Interviewer: What surface of the target does the binder cover?

Designer: An exposed strand edge, the neighbouring strands and loops, and part of a helix. The target is a protein from Micrococcaceae containing an elongation factor G-binding protein C-terminal treble-clef zinc-finger domain. Every structure and binding effect here is computed, and none is measured.

Interviewer: The target sequence is MSAEALAGCFVNATRREAAGAVPPFPLAEYHWEAMEFLGWRDQRDRTRAYLVVEVDGVLRGAVLRATHTPGVHGVCALCRDVTELAGVRMFSARRAGDAGRSGNSVATLIHEDFHCNEYARRLPTPMVGALDPELFRPQRVEALQQRCIGFMRRIIG

The starting minibinder, 66 residues long, is MSKEEIIRIIRGFFKKNGLKIEIDLEAQSLEQLEHLLKQIKELYEDFKKENPKIDPKKKIKITIEN

Structure prediction before any mutation:
Amino acid sequence: MSAEALAGCFVNATRREAAGAVPPFPLAEYHWEAMEFLGWRDQRDRTRAYLVVEVDGVLRGAVLRATHTPGVHGVCALCRDVTELAGVRMFSARRAGDAGRSGNSVATLIHEDFHCNEYARRLPTPMVGALDPELFRPQRVEALQQRCIGFMRRIIG
Amino acid sequence: MSKEEIIRIIRGFFKKNGLKIEIDLEAQSLEQLEHLLKQIKELYEDFKKENPKIDPKKKIKITIEN
Repeated sequence: MSAEALAGCFVNATRREAAGAVPPFPLAEYHWEAMEFLGWRDQRDRTRAYLVVEVDGVLRGAVLRATHTPGVHGVCALCRDVTELAGVRMFSARRAGDAGRSGNSVATLIHEDFHCNEYARRLPTPMVGALDPELFRPQRVEALQQRCIGFMRRIIG
Repeated sequence: MSKEEIIRIIRGFFKKNGLKIEIDLEAQSLEQLEHLLKQIKELYEDFKKENPKIDPKKKIKITIEN
């Protein structure tokens, strides 16, 4: 992924908003092979966030707005994990194009730290008699990717 | 406040403001419902601040999913 591709992928942003979507780390430092999506909070405005996912071979990004209410324990819509490592907070995205200009938005609950790639790969604490959690890891990772794509598609329309 | 009362308030808020919710409210804990209501109200107020040119007589079309 190049910086040019990242800056140009936002479907619900002005050029100014897209230019402000600067990841916290240099792009070369990300472990892309273990990432179904890239998400981060704006370094200066903590109510702003960004989510980027590849949809049908094309990079798509969305600018998100976080509520000010601190996250609490809950189910993340993307990874479906209830881990206590981070709270779940409501994020909204204005829909792309004419729908967004008419005020249409999509909102959901997401881990406020955007570490869902890691959470989908964590093994849950086993219960006596439960199925081996390692057998479900690839399924959880694939589901995370499909949910991120699904959320992006609802933004695009 | 009881869980039933909070669910009624959430559903009333959605109906009054034209919001669509696809979360199973009955499956949530009381704490989760209180938190959800607080976030929904904040999201709605933030949306109004960000979209002052939208006709206030039109219902806002925000879909909340989980």

How do they meet?

Designer: The binder's second strand pairs with the target's backbone at Ser105 and Ala107, while its second helix lies across the target's Thr67, His68, Thr69 and Met90. This design is our first reference, and each variant is compared with the best so far.

Interviewer: Take I62R with T63N. The binder's Ile62 rests on the target's Ser105, and Thr63 pairs backbones with Ser105 and Ala107.

Designer: The predicted effect is negative, with no reliable placement of the binder. Both mutations remove beta-branched, strand-favoring residues, which may undermine the pairing.

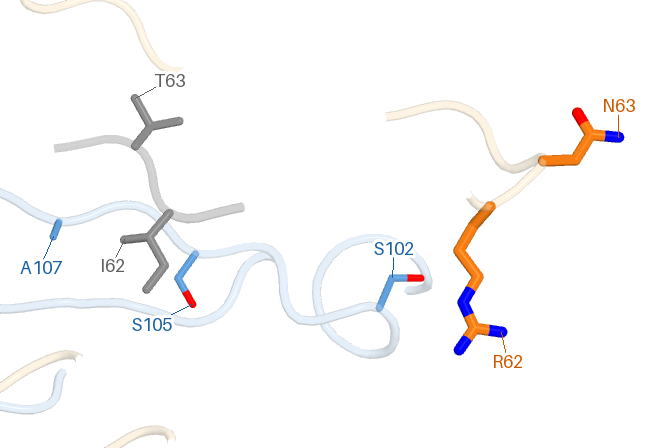
I62R and T63N overlaid on the reference pose near Ser105 and Ala107, with old side chains gray, new ones orange and target residues blue, as in all close-ups. Here and below, any dashes link polar atoms that lie close in one sampled model; a bond that most other predictions lack is treated as absent in the text.

Interviewer: What about H35Y with K38Y, helix residues touching the target's Val72 and Thr69 respectively?

Designer: Predicted affinity is lower, and the pose is uncertain. The aromatic rings might crowd this target loop, but neither can be blamed alone.

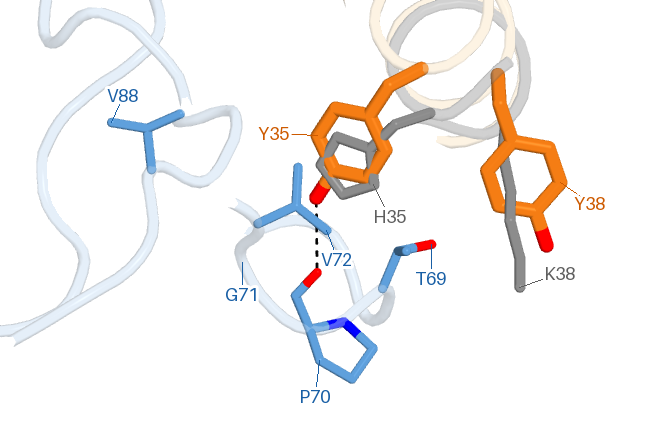
H35Y and K38Y beside the target's Thr69 and Val72.

Interviewer: And I64D, where the binder's strand meets the target's Met90?

Designer: That is predicted to diminish binding. No convincing complex emerges, probably because a charge replaces a hydrophobic partner for methionine.

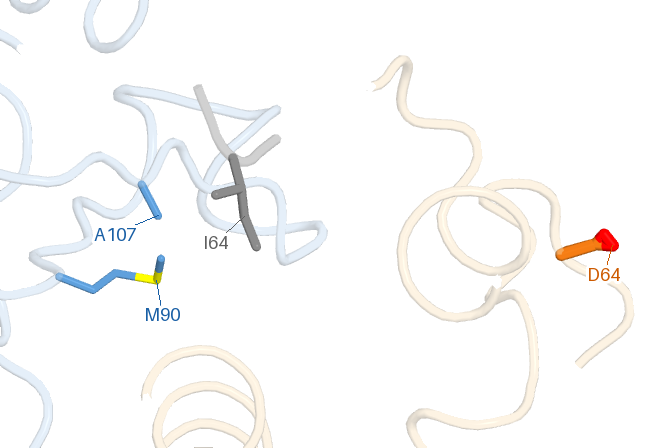
I64D overlaid on the reference pose, with the target's Met90 and Ala107.

Interviewer: E42Q comes with F47Y. Glu42 hydrogen-bonds to the target's His68 and Thr69, backbone included, and Phe47 lies against its Gly103.

Designer: Together their predicted effect is negative, and the docking is unsettled. Glutamine trades an acceptor oxygen for a donor group, which could disrupt those bonds, though the pair doesn't isolate that.

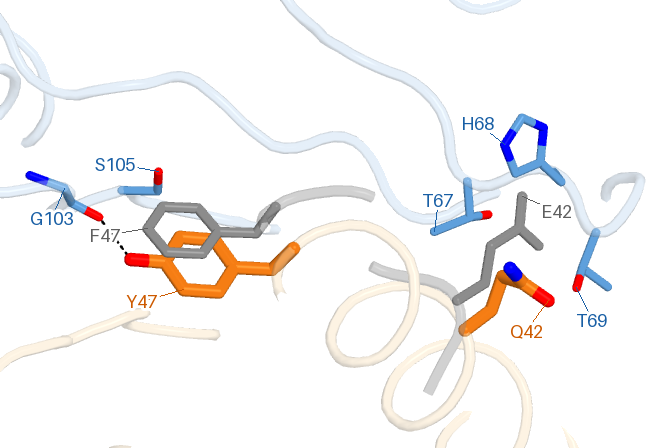
E42Q and F47Y with the target's His68, Thr69 and Gly103.

Interviewer: How about L43Q with I54L? Leu43 grazes the target's Thr67, Met90, Ser92 and Ala107, and Ile54 brushes its Ser102 and Gly103.

Designer: Predicted affinity is much lower, without a trustworthy pose. Such light contacts hardly explain it, but leucine may shield the interface or support the binder's fold.

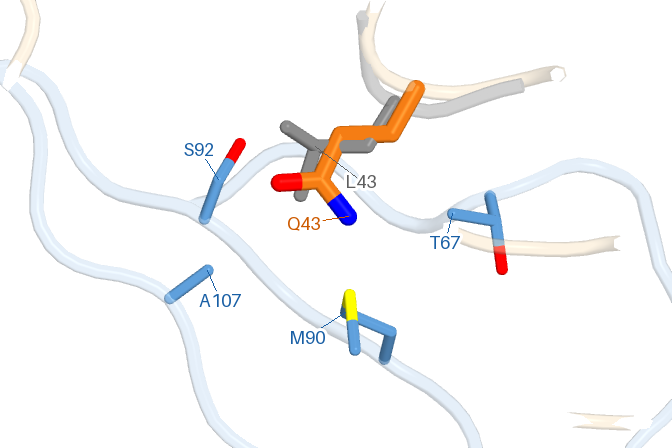
L43Q overlaid on the reference pose, near the target's Thr67, Met90 and Ala107.

Interviewer: Consider N51A with I64V. Asn51 hydrogen-bonds to the target's Arg94, and Ile64 touches its Met90.

Designer: The pair is predicted to diminish binding sharply, leaving the placement in doubt. Losing the hydrogen bond, shortening the hydrophobic side chain, or both could be responsible.

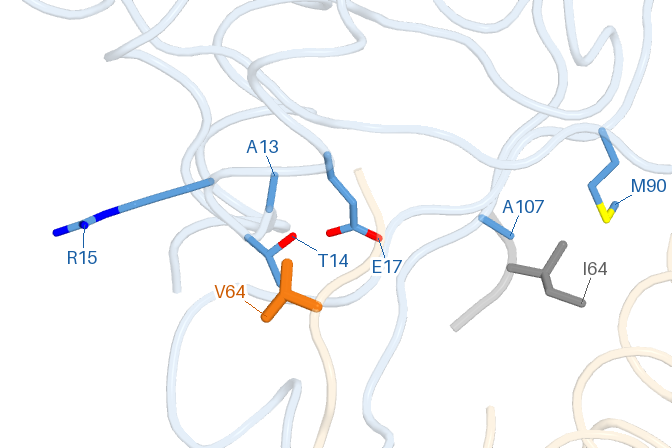
I64V overlaid on the reference pose, with the target's Met90 and Ala107.

Interviewer: What of Q39S with L43K? Gln39 hydrogen-bonds to the target's Thr67 and Met90 backbone, while Leu43 sits lightly nearby.

Designer: The predicted effect is strongly negative, and no dependable pose results. Serine is probably too short for glutamine's contacts, and lysine may bring charge into a sheltered spot.

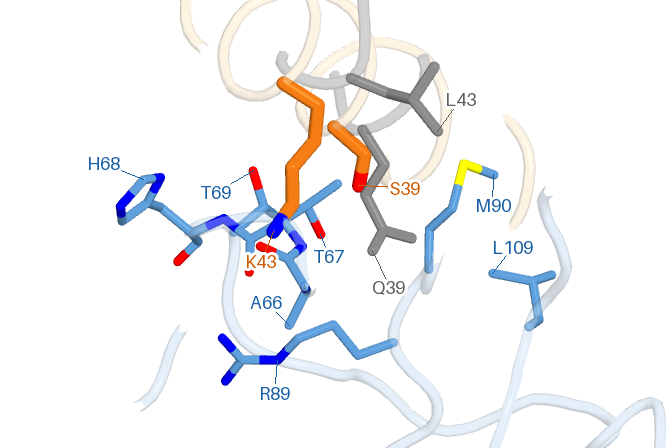
Q39S and L43K overlaid on the reference pose, near the target's Thr67, Thr69 and Met90.

Interviewer: And H35W with E42N, replacing the contact with the target's Val72 and the bonds to its His68 and Thr69?

Designer: Predicted affinity is far lower, again with an unreliable complex. Tryptophan may be too bulky, and asparagine is shorter than glutamate and uncharged.

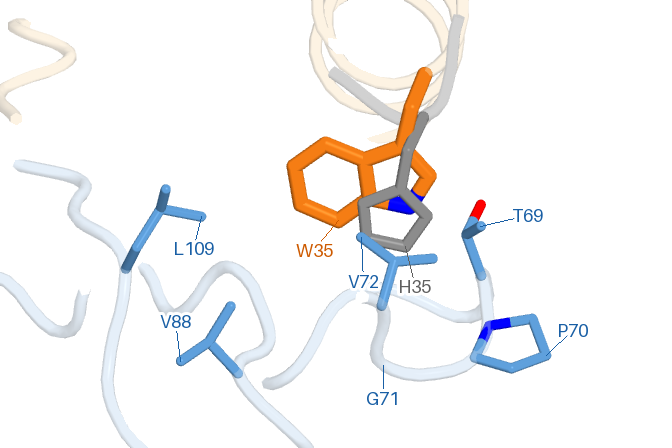
H35W beside the target's Thr69, Pro70 and Val72.

Interviewer: Then E65I. Glu65 forms a salt bridge with the target's Arg154, and its backbone bonds to Ala107 and Thr108.

Designer: This is predicted to boost binding greatly, and it becomes the reference. Ile65 keeps the backbone bonds and nestles against the target's Phe151 and Arg154, while the binder's Gln39 gains contact with the target's Arg89. Hydrophobic packing and a strand-friendly shape apparently outweigh the salt bridge.

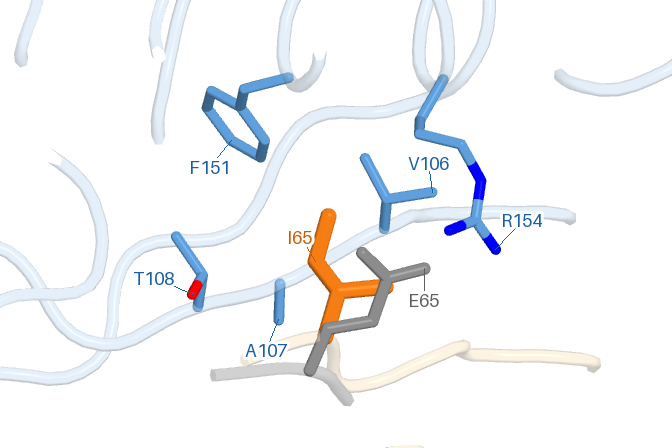
E65I with the target's Ala107, Thr108, Phe151 and Arg154.

Interviewer: What does E31M do, given that Glu31 has no steady target contact?

Designer: The predicted effect is neutral, so the reference stays. Met31 and the binder's His35 both reach the target's His73, but contacts at this rim seem to add little.

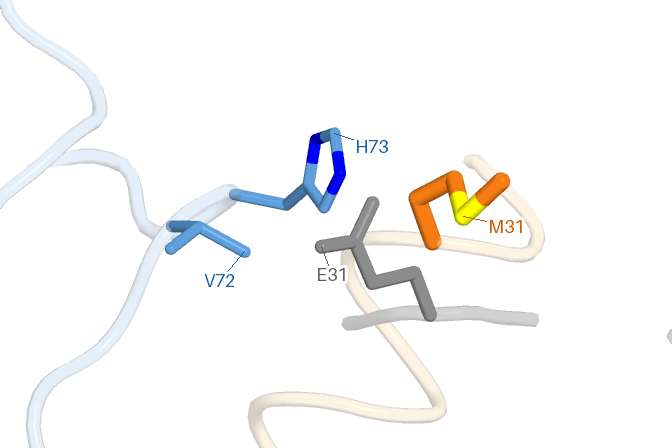
E31M near the target's Val72 and His73.

Interviewer: And Q39W with K61Y? Gln39 contacts the target's Thr67, Thr69, Arg89 and Met90, and Lys61 pairs backbones with its Ser105.

Designer: Predicted affinity is about unchanged, and neither is kept. Trp39 still bonds to Thr67, switches its backbone partner from Met90 to Thr69, and reaches the target's Val72 and Leu109. Tyr61 preserves the pairing. There seems to be room for bulk, without a net reward.

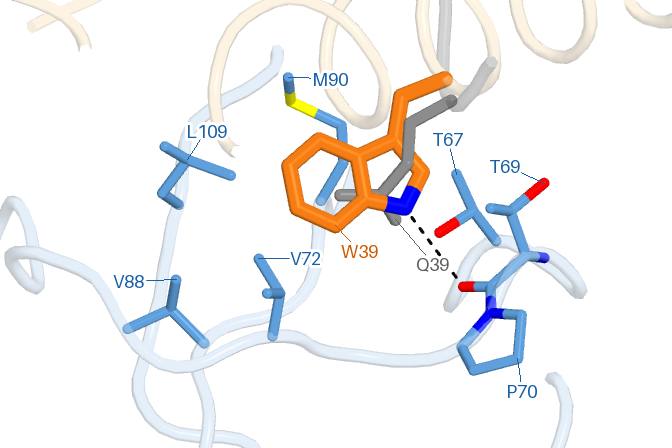
Q39W among the target's Thr67, Thr69, Val72, Met90 and Leu109.

Interviewer: What about E42K alone, at the glutamate bonded to the target's His68 and Thr69?

Designer: It is predicted to diminish binding. Lys42 merely leans on Thr69, and the hydrogen bonds vanish. Lysine cannot accept them, so this loop likely wants a carboxylate.

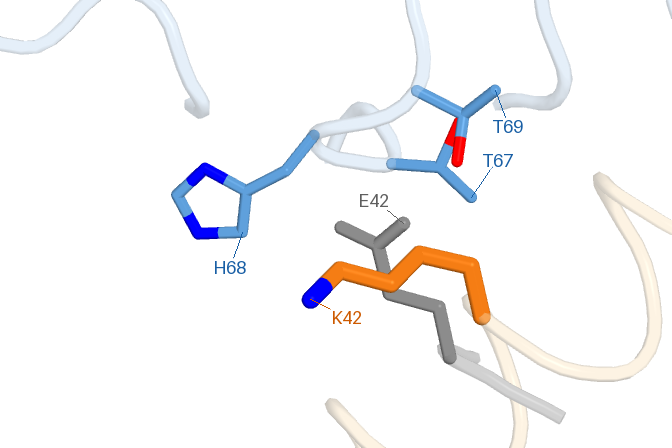
E42K facing the target's Thr67, His68 and Thr69.

Interviewer: How does L36E fare with E42Q? Leu36 just skims the target's Met90, and Glu42 holds that same loop.

Designer: The predicted effect is heavily negative, with no clear binding mode. Glutamine may weaken the loop bonds, and a charge replacing Leu36 could disturb the binder's core.

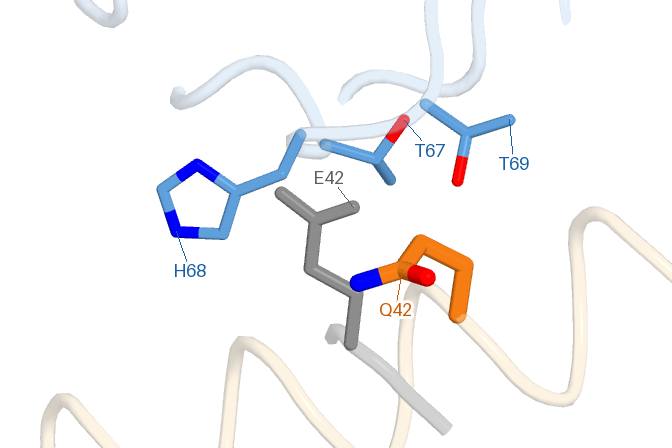
E42Q by the target's Thr67, His68 and Thr69.

Interviewer: And I64K, again at the contact with the target's Met90?

Designer: Predicted affinity is much lower, and the binder finds no credible position. With aspartate also unfavorable, the spot appears to reject either charge.

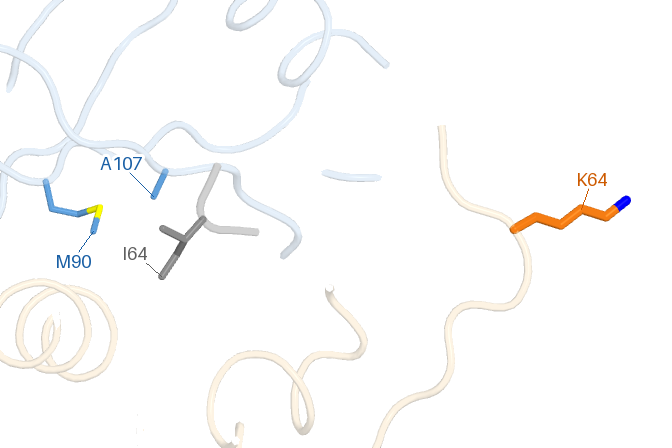
I64K overlaid on the reference pose, beside the target's Met90 and Ala107.

Interviewer: Take E22R with K61R. In this reference Glu22 forms a salt bridge with the target's Arg154, and Lys61 pairs with its Ser105.

Designer: They are predicted to diminish binding substantially. Arg61 retains the pairing, but Arg22 puts positive charge against Arg154. Repulsion is the likelier cause, though the mutations aren't separated.

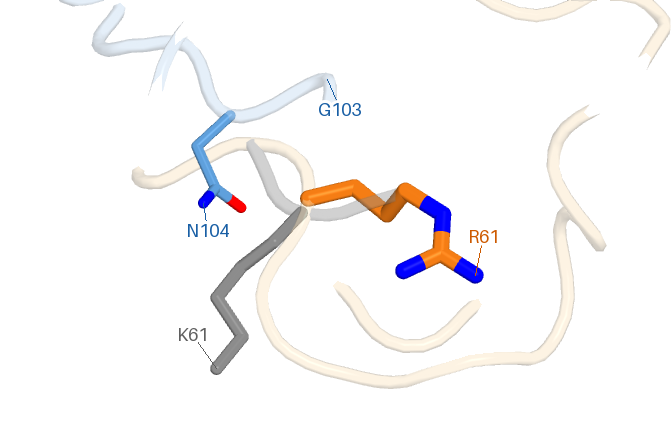
K61R near the target's Gly103 and Asn104.

Interviewer: What about Q39I with L43E, at the glutamine bonded to the target's Thr67 and the leucine grazing its Met90?

Designer: The predicted effect is severely negative, and the arrangement is indeterminate. Isoleucine's side chain cannot hydrogen-bond, and glutamate puts charge near nonpolar surface. Either could matter.

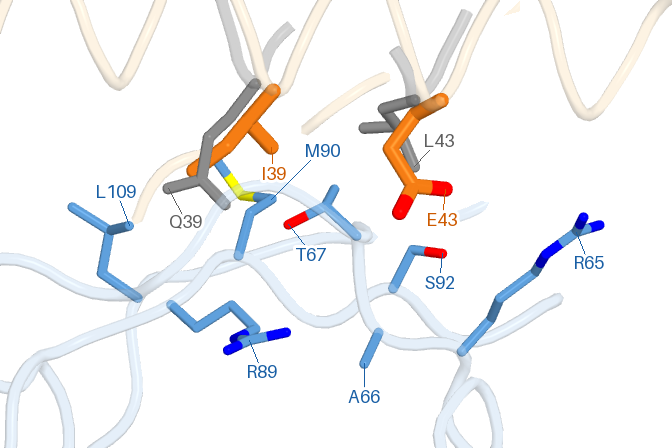
Q39I and L43E overlaid on the reference pose, near the target's Arg65, Thr67 and Met90.

Interviewer: And F14A with D46L? Phe14 has no steady target contact, and Asp46 only brushes the target's His68.

Designer: Predicted affinity is higher, and both enter the reference. Leu46 lies against the target's Arg65, plausibly using its hydrocarbon stem, and the binder's Lys61 gains a bond to the target's Ser102 backbone. Ala14 makes no steady contact, so its share is unknown.

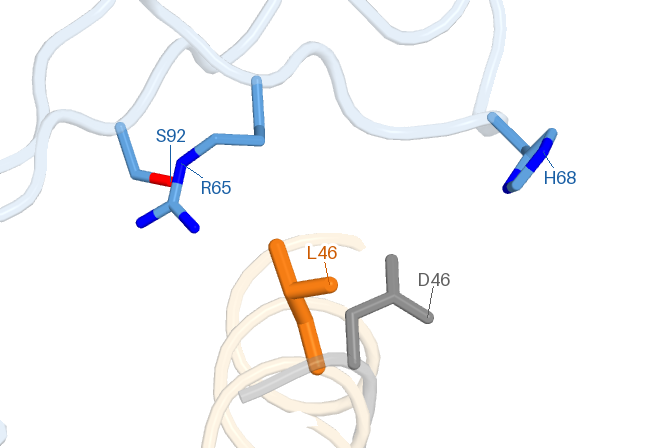
D46L with the target's Arg65, His68 and Ser92.

Interviewer: How about H35N, at the histidine touching the target's Val72?

Designer: Predicted binding is essentially the same, so histidine stays. Asn35 keeps that contact and bonds to the target's Pro70 backbone, perhaps only replacing a bond to water.

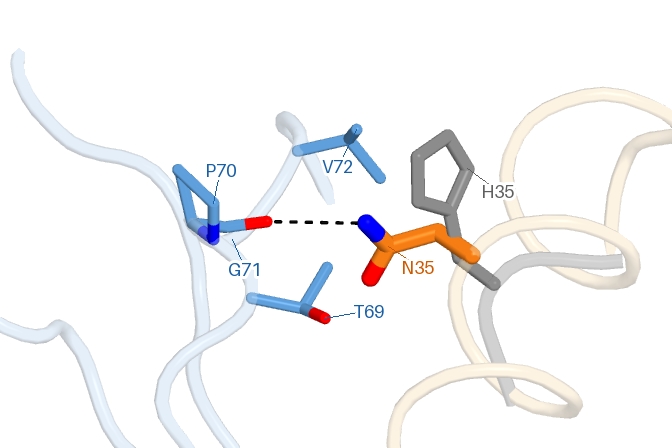
H35N beside the target's Pro70 and Val72.

Interviewer: What of F47Y with K53D? Phe47 rests on the target's Gly103, and Lys53 has no steady partner there.

Designer: The pair is predicted to boost binding, and both are kept. Tyr47 adds a hydrogen bond to the Gly103 backbone, while Asp53 has no steady target contact. The binder's Lys58 takes over from Lys61 in bonding to the target's Ser102, and Leu43 meets the target's Ala107. The hydroxyl is a plausible contributor, which would point to E42Q as the trouble in its earlier pairing.

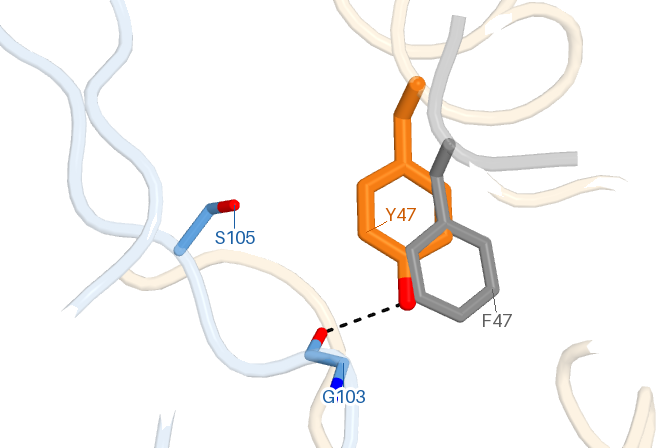
F47Y near the target's Gly103 and Ser105.

Interviewer: Which design is best overall?

Designer: That one, carrying F14A, D46L, F47Y, K53D and E65I. Its modelled interface is confident, and its predicted affinity is far higher than at the start.

Its sequence is MSKEEIIRIIRGFAKKNGLKIEIDLEAQSLEQLEHLLKQIKELYELYKKENPDIDPKKKIKITIIN

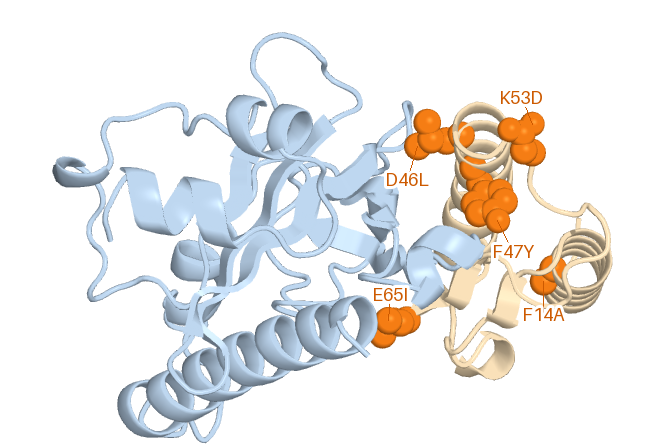
The final complex, with the target pale blue, the binder pale orange and side chains that differ from the start as orange spheres.

Interviewer: So what does this target want from a binder?

Designer: The predictions favor a strand, binder positions 61 to 65, paired with the target's Ser105 and Ala107. Isoleucine suits position 64, against the target's Met90, and position 65, against its Phe151 and Arg154, where the clearest gain arises.

On the binder's helix they favor Glu42 bonding to the target's His68 and Thr69, a long hydrogen-bonding side chain at 39 for its Thr67, and a hydrophobic Leu43. Leu46 against the target's Arg65 and Tyr47 against its Gly103 also look useful, though each arrives with another mutation.

They argue against charge at binder position 64 and replacing Glu42. On evidence from paired mutations only, they also disfavor polar residues at 43, large aromatics at 35 and positive charge at 22, facing the target's Arg154.